Nanobody design against a RelE/ParE family toxin

The target was a type II toxin-antitoxin system RelE/ParE family toxin from Actinomycetes, or possibly one domain of it.

Target sequence: MSDQSYRIEVSGSAMRALSRLPEKMADAVLRFLDGPLTENPMRVTKPLGAELDSMRSGYVGIAYRVLVRIDEDKRVVQVMRIAHRADAYRPF

Starting nanobody, numbered sequentially along the chain: EVQLVESGGGLVQAGGFLRLSCELRGSALSGNAMAWFRQAPGKEREFVAGMISSNLVFEFVKGRFTISRDNAKSTVYLQMSSLKPEDTAIYFCARSNTLYINRNGAGYAYWGRGTQVTVSS

Backbone model:
């Protein structure tokens, strides 16, 4: 039977960050969000620890990270942060 | 000719809910970005929600407004809950020529005439 995709909900702060990226990088992030992340978010993200232990990180290229919370029961992924790896893991 | 027709607005008491509809005529919804904006009297137009696909959504009224679509009806919806008087505004539907969602209203080729939402205290 077919798998159901996850609904990807982008927070306001993540949307603002996305709008500031170079066009090619913004496009790469959007393709990740609308493809691999919707298809299997657990497989394409890694769990985080410490202050970020409720979240997971996805990689877009070498330099960028997408921090998410995943609700398996509702099949919803909340995109909380899109940032350069140098800044991505700061506390909320 | 591409047209966007909003409906579902009205007067509602605070704490209530409404579902706005935006019917796209003259084209399929396809992959183009769709968005809802609102404008209250004396204020600038502001982004409310958008979607690039059935699964990728951008929602700015945290936890209260949900965007969705029905491709068979060529219609995009805005489900509004826990409405507050500050949600009072004209709500506009917009369609982009691209896959990008833009908060400032740039890049949307088509706009509806809007539907009034009034929330009384």
């Amino acid at each position: 039977m077919s798998d159901q995709s996850y609904r990807i909900e982008v927070s306001g702060s993540a949307m603002r960050a996305l709008s500031r990226l170079p066009e090619k990088m913004a496009d790469a992030v959007l393709r990740f969000l609308d493809g691999p992340l919707t298809e299997n978010p657990m497989r394409v993200t890694k769990p985080l620890g410490a202050e970020l232990d409720s979240m997971r990180s996805g990689y877009v290229g070498i330099a960028y990270r997408v921090l998410v919370r995943i609700d398996e029961d509702k099949r919803v992924v909340q995109v909380m942060r899109i940032a350069h790896r140098a800044d991505a893991y700061r506390p909320f | 000719e591409v047209q966007l027709v909003e409906s579902g607005g009205g007067l509602v008491q605070a704490g209530g809910f409404l579902r706005l509809s935006c019917e796209l005529r003259g084209s399929a919804l396809s992959g183009n970005a769709m968005a809802w904006f609102r404008q209250a009297p004396g204020k600038e137009r502001e982004f409310v929600a958008g979607m690039i696909s059935s699964n990728l959504v951008f929602e700015f009224v945290k936890g209260r407004f949900t965007i969705s679509r029905d491709n068979a009806k060529s219609t995009v919806y805005l489900q509004m809950s826990s409405l507050k008087p500050e949600d009072t505004a004209i709500y506009f539907c917009a369609r982009s020529n691209t896959l990008y969602i833009n908060r400032n209203g740039a890049g949307y080729a088509y706009w509806g005439r809007g539907t009034q939402v009034t929330v009384s205290s």

All structures and binding outcomes described here were computed, not measured.

1. The first round made the change Leu99Arg in the nanobody's CDR3, where the leucine had no consistent contact with the target. The predicted effect was positive, and this variant became the working design. The arginine found no consistent partner in this model either, so the contacts did not explain the gain.

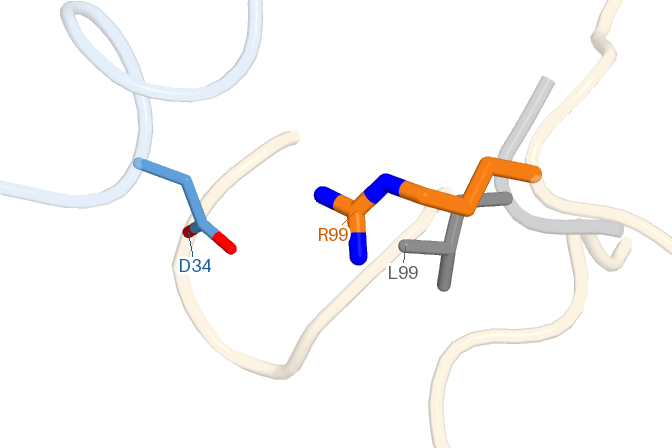
Leu99Arg near target Asp34, with the old side chain in gray, the new one in orange and the target in blue. Only one of the repeated predictions is pictured each time, with dashes for its possible hydrogen bonds; the text counts only contacts that most of the models share.

2. Asn102Ser shortened a CDR3 residue that only grazed Met15, on a target helix. The variant outperformed the working design in silico and replaced it. Serine grazed Met15 just as lightly, and the binder's Arg99 now lay near the like-charged target Arg31. Neither observation accounted for the improvement.

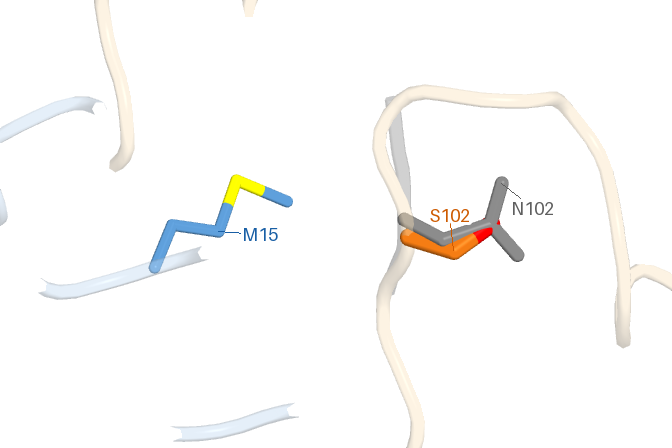
Asn102Ser with target Met15.

3. In CDR2, Ser53Arg replaced a serine that hydrogen-bonded to Asp34 on a target helix. Predicted affinity was far lower, and Ser53 stayed. The arginine formed a salt bridge with Asp34, packed against it and hydrogen-bonded to its backbone. Those contacts looked attractive, but the site may have been unable to accommodate a large, charged group without strain or a cost in lost hydration.

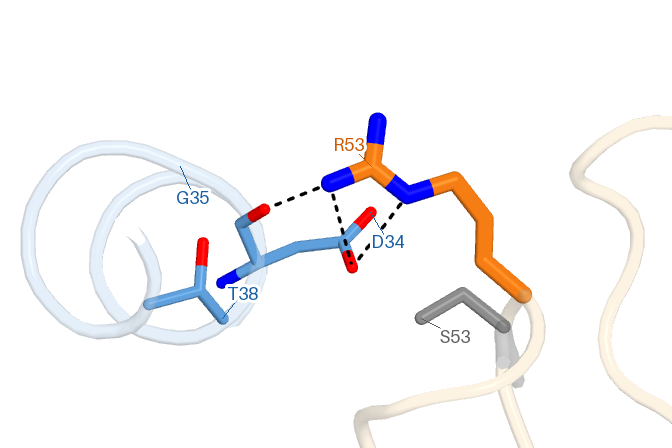
Ser53Arg with target Asp34, Gly35 and Thr38.

4. Arg99Asp reversed a charge in CDR3. In the working design as now modelled, Arg99 formed a salt bridge with target Asp27 and packed against target Leu30, while lying close to target Arg31. The change was computed to be strongly unfavorable and was dropped. Aspartate lost both the salt bridge and the packing, and its negative charge sat near Asp27, probably turning an attraction into a repulsion.

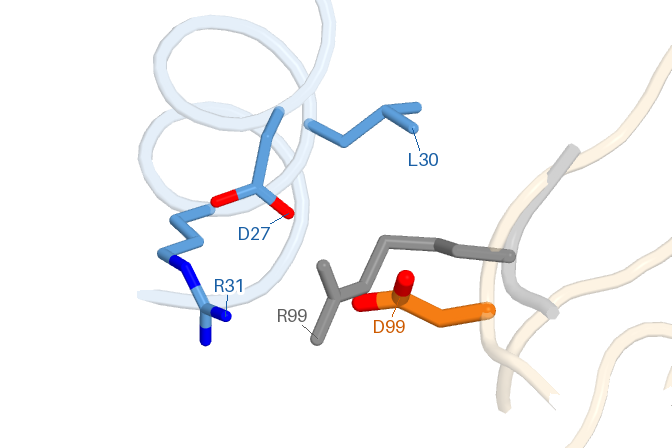
Arg99Asp with target Asp27, Leu30 and Arg31.

5. Arg99Lys put a different positive side chain in place of the arginine that reached target Asp27 and Leu30. This variant underperformed in silico, so arginine remained. Lysine made no lasting contact, although the binder's Tyr100 picked up a hydrogen bond to Asp27 and packing on Leu30. Charge alone was apparently not enough, and arginine's reach and broad, flat tip may have mattered too.

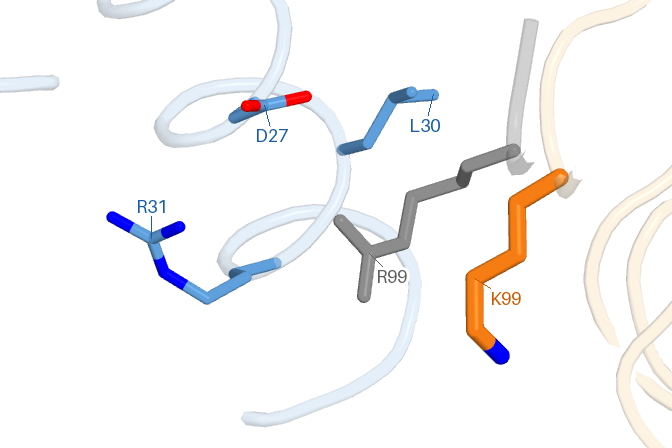
Arg99Lys with target Asp27, Leu30 and Arg31.

6. Ser102Gly removed a CDR3 side chain that lightly brushed target Met15. Predicted affinity was essentially unchanged, and the working design kept serine. Glycine remained at the edge of Met15, while the binder's Ile101 lost its packing on that residue. The serine hydroxyl seemed to contribute little.

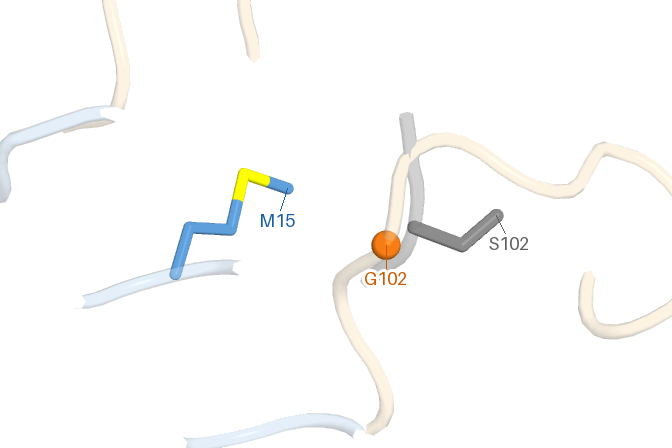
Ser102Gly with target Met15.

7. This round combined Leu56Gly in CDR2 with Arg103Leu in CDR3. Leu56 packed against target Ile8, Leu33 and Asp34, bridging a strand and a helix, while Arg103 lay against target Met15 and near the like-charged Arg16. The variant was expected to be a much weaker binder and was discarded. It could not be placed reliably on the target. Losing the leucine's hydrophobic packing was a plausible cause, but the two changes could not be separated.

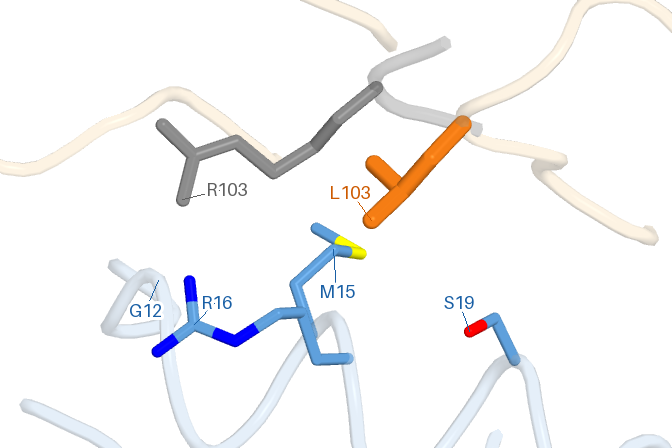
Arg103Leu with target Gly12, Met15, Arg16 and Ser19.

8. Arg99Tyr substituted an aromatic ring for the CDR3 arginine that paired with target Asp27 and rested on Leu30. The predicted effect was negative, and Arg99 was retained. Tyrosine packed against target Leu30 and Asp34 and hydrogen-bonded to Asp34, and the binder's Arg103 gained packing on target Arg16. These additions apparently did not make up for the lost salt bridge.

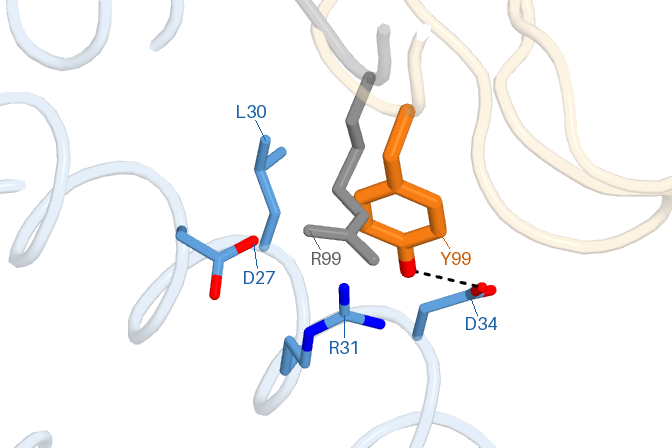
Arg99Tyr with target Asp27, Leu30, Arg31 and Asp34.

9. Phe58His and Glu59Leu altered adjacent CDR2 residues. Phe58 packed against target Val10 and Met15, and Glu59 formed a salt bridge with target Arg7 while sitting near the like-charged Glu9. Together they were computed to be highly unfavorable, and neither was kept. Histidine hydrogen-bonded to the backbone of target Val10 and touched Ser11, while leucine packed on target Glu9. The binder's Leu56 gained contact with target Val10 and its Tyr100 with target Leu18, but framework residues Phe47 and Phe60 both left target Met15, and Phe60 also left Gly12. Disruption of this aromatic cluster, loss of the salt bridge, or both probably caused the drop.

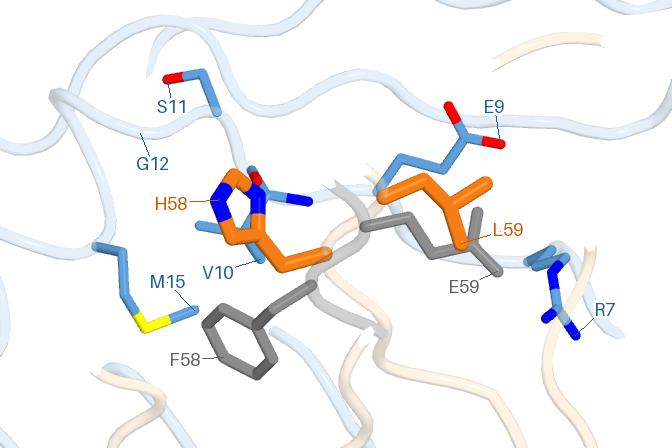
Phe58His and Glu59Leu with target Arg7, Glu9, Val10, Ser11, Gly12 and Met15.

10. Tyr100Arg and Arg103Glu were made together in CDR3. Tyr100 had no persistent contact in the working design, and Arg103 packed on target Met15 with its positive charge near target Arg16. Predicted affinity was higher, and both changes entered the working design. Arg100 only skimmed target Glu23, whereas Glu103 packed against Arg16 and formed a salt bridge with it. Replacing a repulsion with an attraction offered a reasonable explanation, although neither change was tested alone.

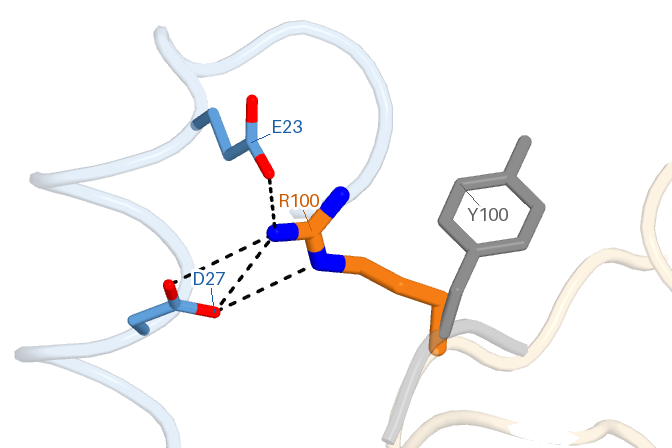
Tyr100Arg with target Glu23 and Asp27.

11. Ser54Asn enlarged a CDR2 residue that had only marginal contact with Arg7 on the target strand. The variant performed about equally in silico, so Ser54 stayed. Asparagine was just as loosely associated with Arg7, suggesting that this position lay at the fringe of the interface.

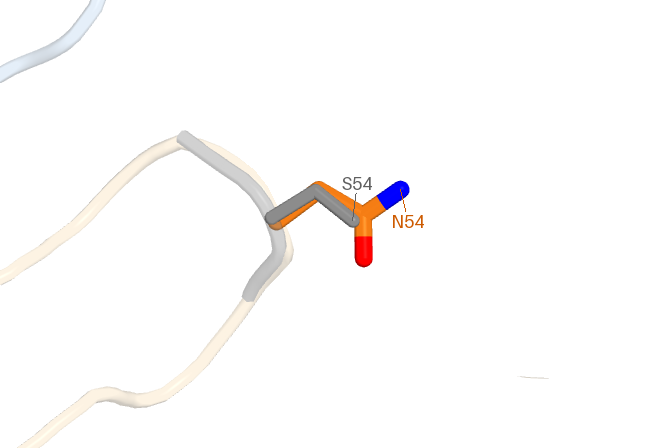
Ser54Asn, with no target residue close enough to be drawn.

12. Arg100Ser and Ser102Asp changed CDR3 residues that grazed target Glu23 and Met15, respectively. The predicted effect was neutral, and the working design was left as it was. Ser100 had no regular partner, and Asp102 still only brushed Met15. Unless the changes offset each other, Arg100 was dispensable, which indirectly pointed toward Glu103 as the source of the gain in round 10.

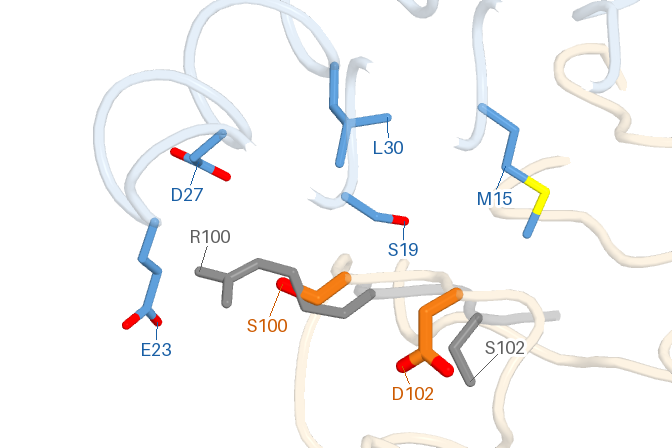
Arg100Ser and Ser102Asp with target Met15, Ser19, Glu23, Asp27 and Leu30.

13. Asn55Ser shortened a CDR2 residue whose backbone hydrogen-bonded to the backbone of target Ile8. Predicted affinity stayed about level, and the change was not adopted. Serine preserved that bond and added packing against target Thr38. Because the bond to Ile8 ran through the main chain, it presumably did not need the asparagine side chain.

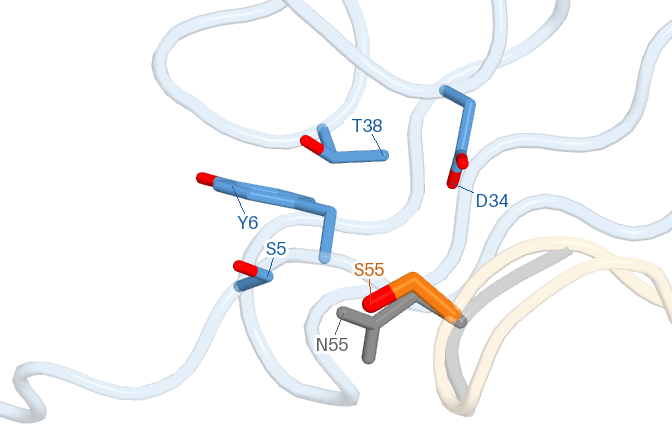
Asn55Ser with target Ser5, Tyr6, Asp34 and Thr38.

14. Val57Ser altered a CDR2 residue lying along the target strand, with its side chain against Arg7 and Glu9 and its backbone hydrogen-bonded to those of Ile8 and Val10. The variant was expected to be a weaker binder, and valine was kept. Serine held the backbone bonds but lost the packing. Target Arg7 also lost its salt bridge with the binder's Glu59 and its hydrogen bond to the backbone of framework residue Ile67. Valine, whose branched side chain suits a strand, may have held Arg7 in position for both.

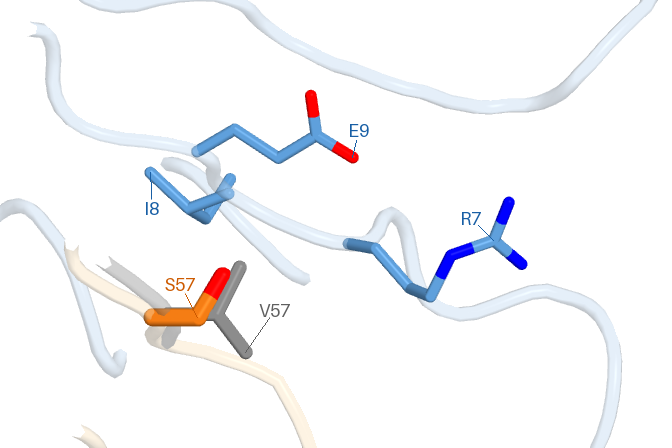
Val57Ser with target Arg7, Ile8 and Glu9.

15. Leu56Phe and Phe58Leu exchanged two hydrophobic CDR2 side chains. Leu56 sat against target Ile8, Leu33 and Asp34, and Phe58 against target Val10 and Met15. The swap underperformed badly in silico and was set aside. No trustworthy binding arrangement emerged. A ring may have crowded the first site, or leucine may have underfilled the second; in either case, preserving hydrophobic character was not sufficient.

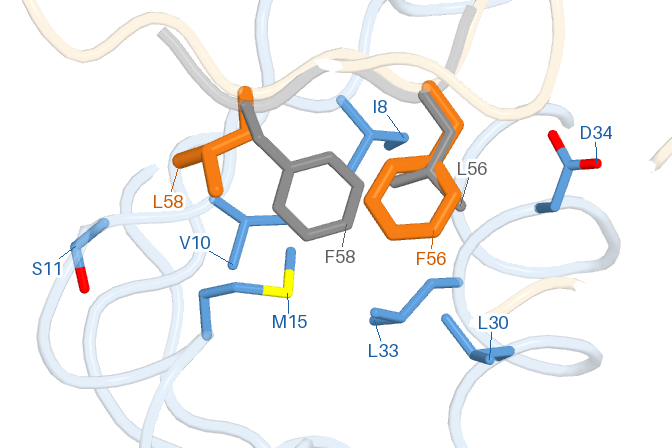
Leu56Phe and Phe58Leu with target Ile8, Val10, Ser11, Met15, Leu30, Leu33 and Asp34.

16. Leu56Ser, on its own, put a small polar residue in place of the leucine nestled against target Ile8, Leu33 and Asp34. The predicted effect was strongly negative, so Leu56 remained. Serine hydrogen-bonded to Asp34, and the binder's Ile52 gained packing on that residue, but position 56 no longer reached Ile8 or Leu33. This single change suggested that filling the hydrophobic site was worth much more than a hydrogen bond at its rim.

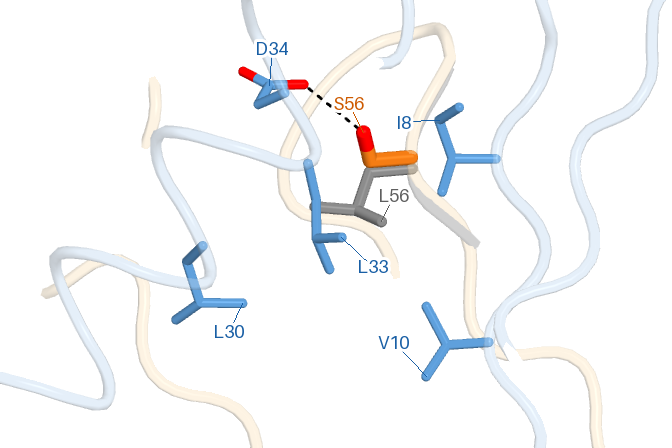
Leu56Ser with target Ile8, Val10, Leu30, Leu33 and Asp34.

17. Ser53Asp in CDR2 was paired with Ile101Val in CDR3. Ser53 hydrogen-bonded to target Asp34, and Ile101 packed on target Met15. Predicted affinity was much lower, and both original residues stayed. Asp53 pressed a negative charge against Asp34 without the hydrogen bond, while Val101 still reached Met15. Elsewhere, the binder's Asn55 gained packing on target Thr38, and its Glu103 lost packing on target Arg16. Repulsion at position 53 seemed the likelier cause, though the shorter Val101 may have contributed.

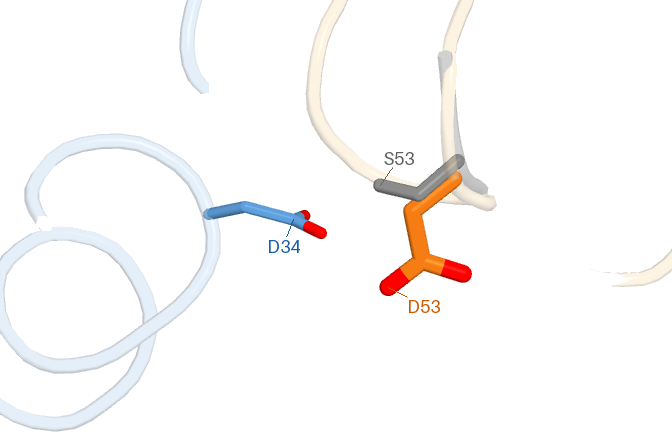
Ser53Asp with target Asp34.

18. Asn55Thr in CDR2 was combined with Arg99Leu, a return to the starting residue in CDR3. Asn55 made its backbone bond to target Ile8, while Arg99 by now only brushed target Leu30, Arg31 and Asp34. The pair was computed to be unfavorable and was not carried forward. Threonine kept the backbone bond and added a hydrogen bond to target Thr38, leucine merely grazed Leu30, and the binder's Glu103 lost its packing on target Arg16. The result agreed with the earlier preference for Arg99, but its faint contacts explained little, and an effect of Thr55 could not be excluded.

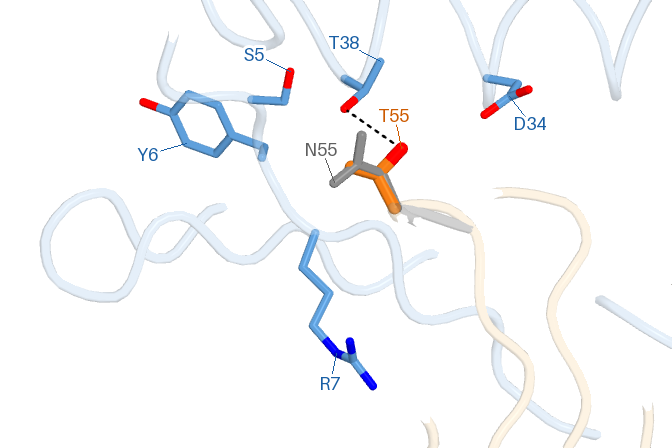
Asn55Thr with target Ser5, Tyr6, Arg7, Asp34 and Thr38.

19. Leu56Lys and Arg99Met replaced the CDR2 leucine packed against target Ile8, Leu33 and Asp34 and the CDR3 arginine lightly touching target Leu30, Arg31 and Asp34. This variant was expected to be a far weaker binder, and the working design stood. Its position on the target could not be modelled with confidence. A charged lysine probably suited the hydrophobic site poorly despite the nearby Asp34, although removing Arg99 may have added to the loss.

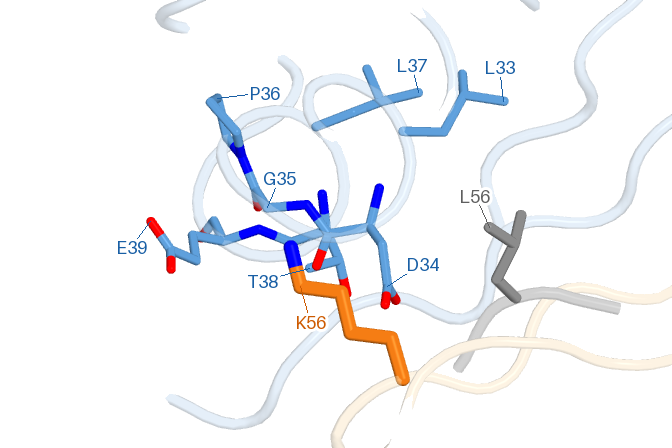
Leu56Lys, laid onto the earlier design's pose, with target Leu33, Asp34, Gly35, Pro36, Leu37, Thr38 and Glu39.

The best design overall was the one reached in round 10. It carried Leu99Arg, Tyr100Arg, Asn102Ser and Arg103Glu, all in CDR3. Its predicted affinity was far higher than that of the starting nanobody, and its interface was modelled with confidence.

Final sequence: EVQLVESGGGLVQAGGFLRLSCELRGSALSGNAMAWFRQAPGKEREFVAGMISSNLVFEFVKGRFTISRDNAKSTVYLQMSSLKPEDTAIYFCARSNTRRISENGAGYAYWGRGTQVTVSS

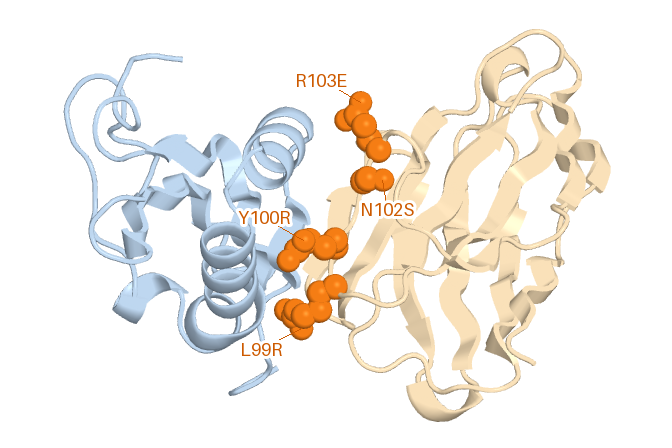
The whole final complex, with the target in pale blue, the binder in pale orange and the side chains that differ from the start as orange spheres.

The predictions favored a binder whose CDR2 ran along the target strand from Arg7 to Val10, joined to it by the backbones of residues 55 and 57. They favored leucine at 56 against target Ile8 and Leu33, valine at 57 against target Arg7 and Glu9, and a small, neutral serine at 53 for target Asp34. The binder's Phe47, Phe58, Phe60 and Ile101 supplied hydrophobic cover for target Met15, while its Ile52 met target Leu30 and its Glu59 paired with target Arg7. Of these, Phe58, Glu59 and Ile101 were changed only in combinations, and the rest were never varied.

In CDR3, the predictions favored arginine at 99, although its contacts shifted between models, and probably an acidic residue at 103 facing target Arg16. Positions 54, 55, 100 and 102 appeared to leave some room for variation. The predictions argued against a charged residue at 53, an acidic one at 99, and any of the replacements tried for Leu56. They also argued against giving up well-fitted hydrophobic packing for an extra polar contact.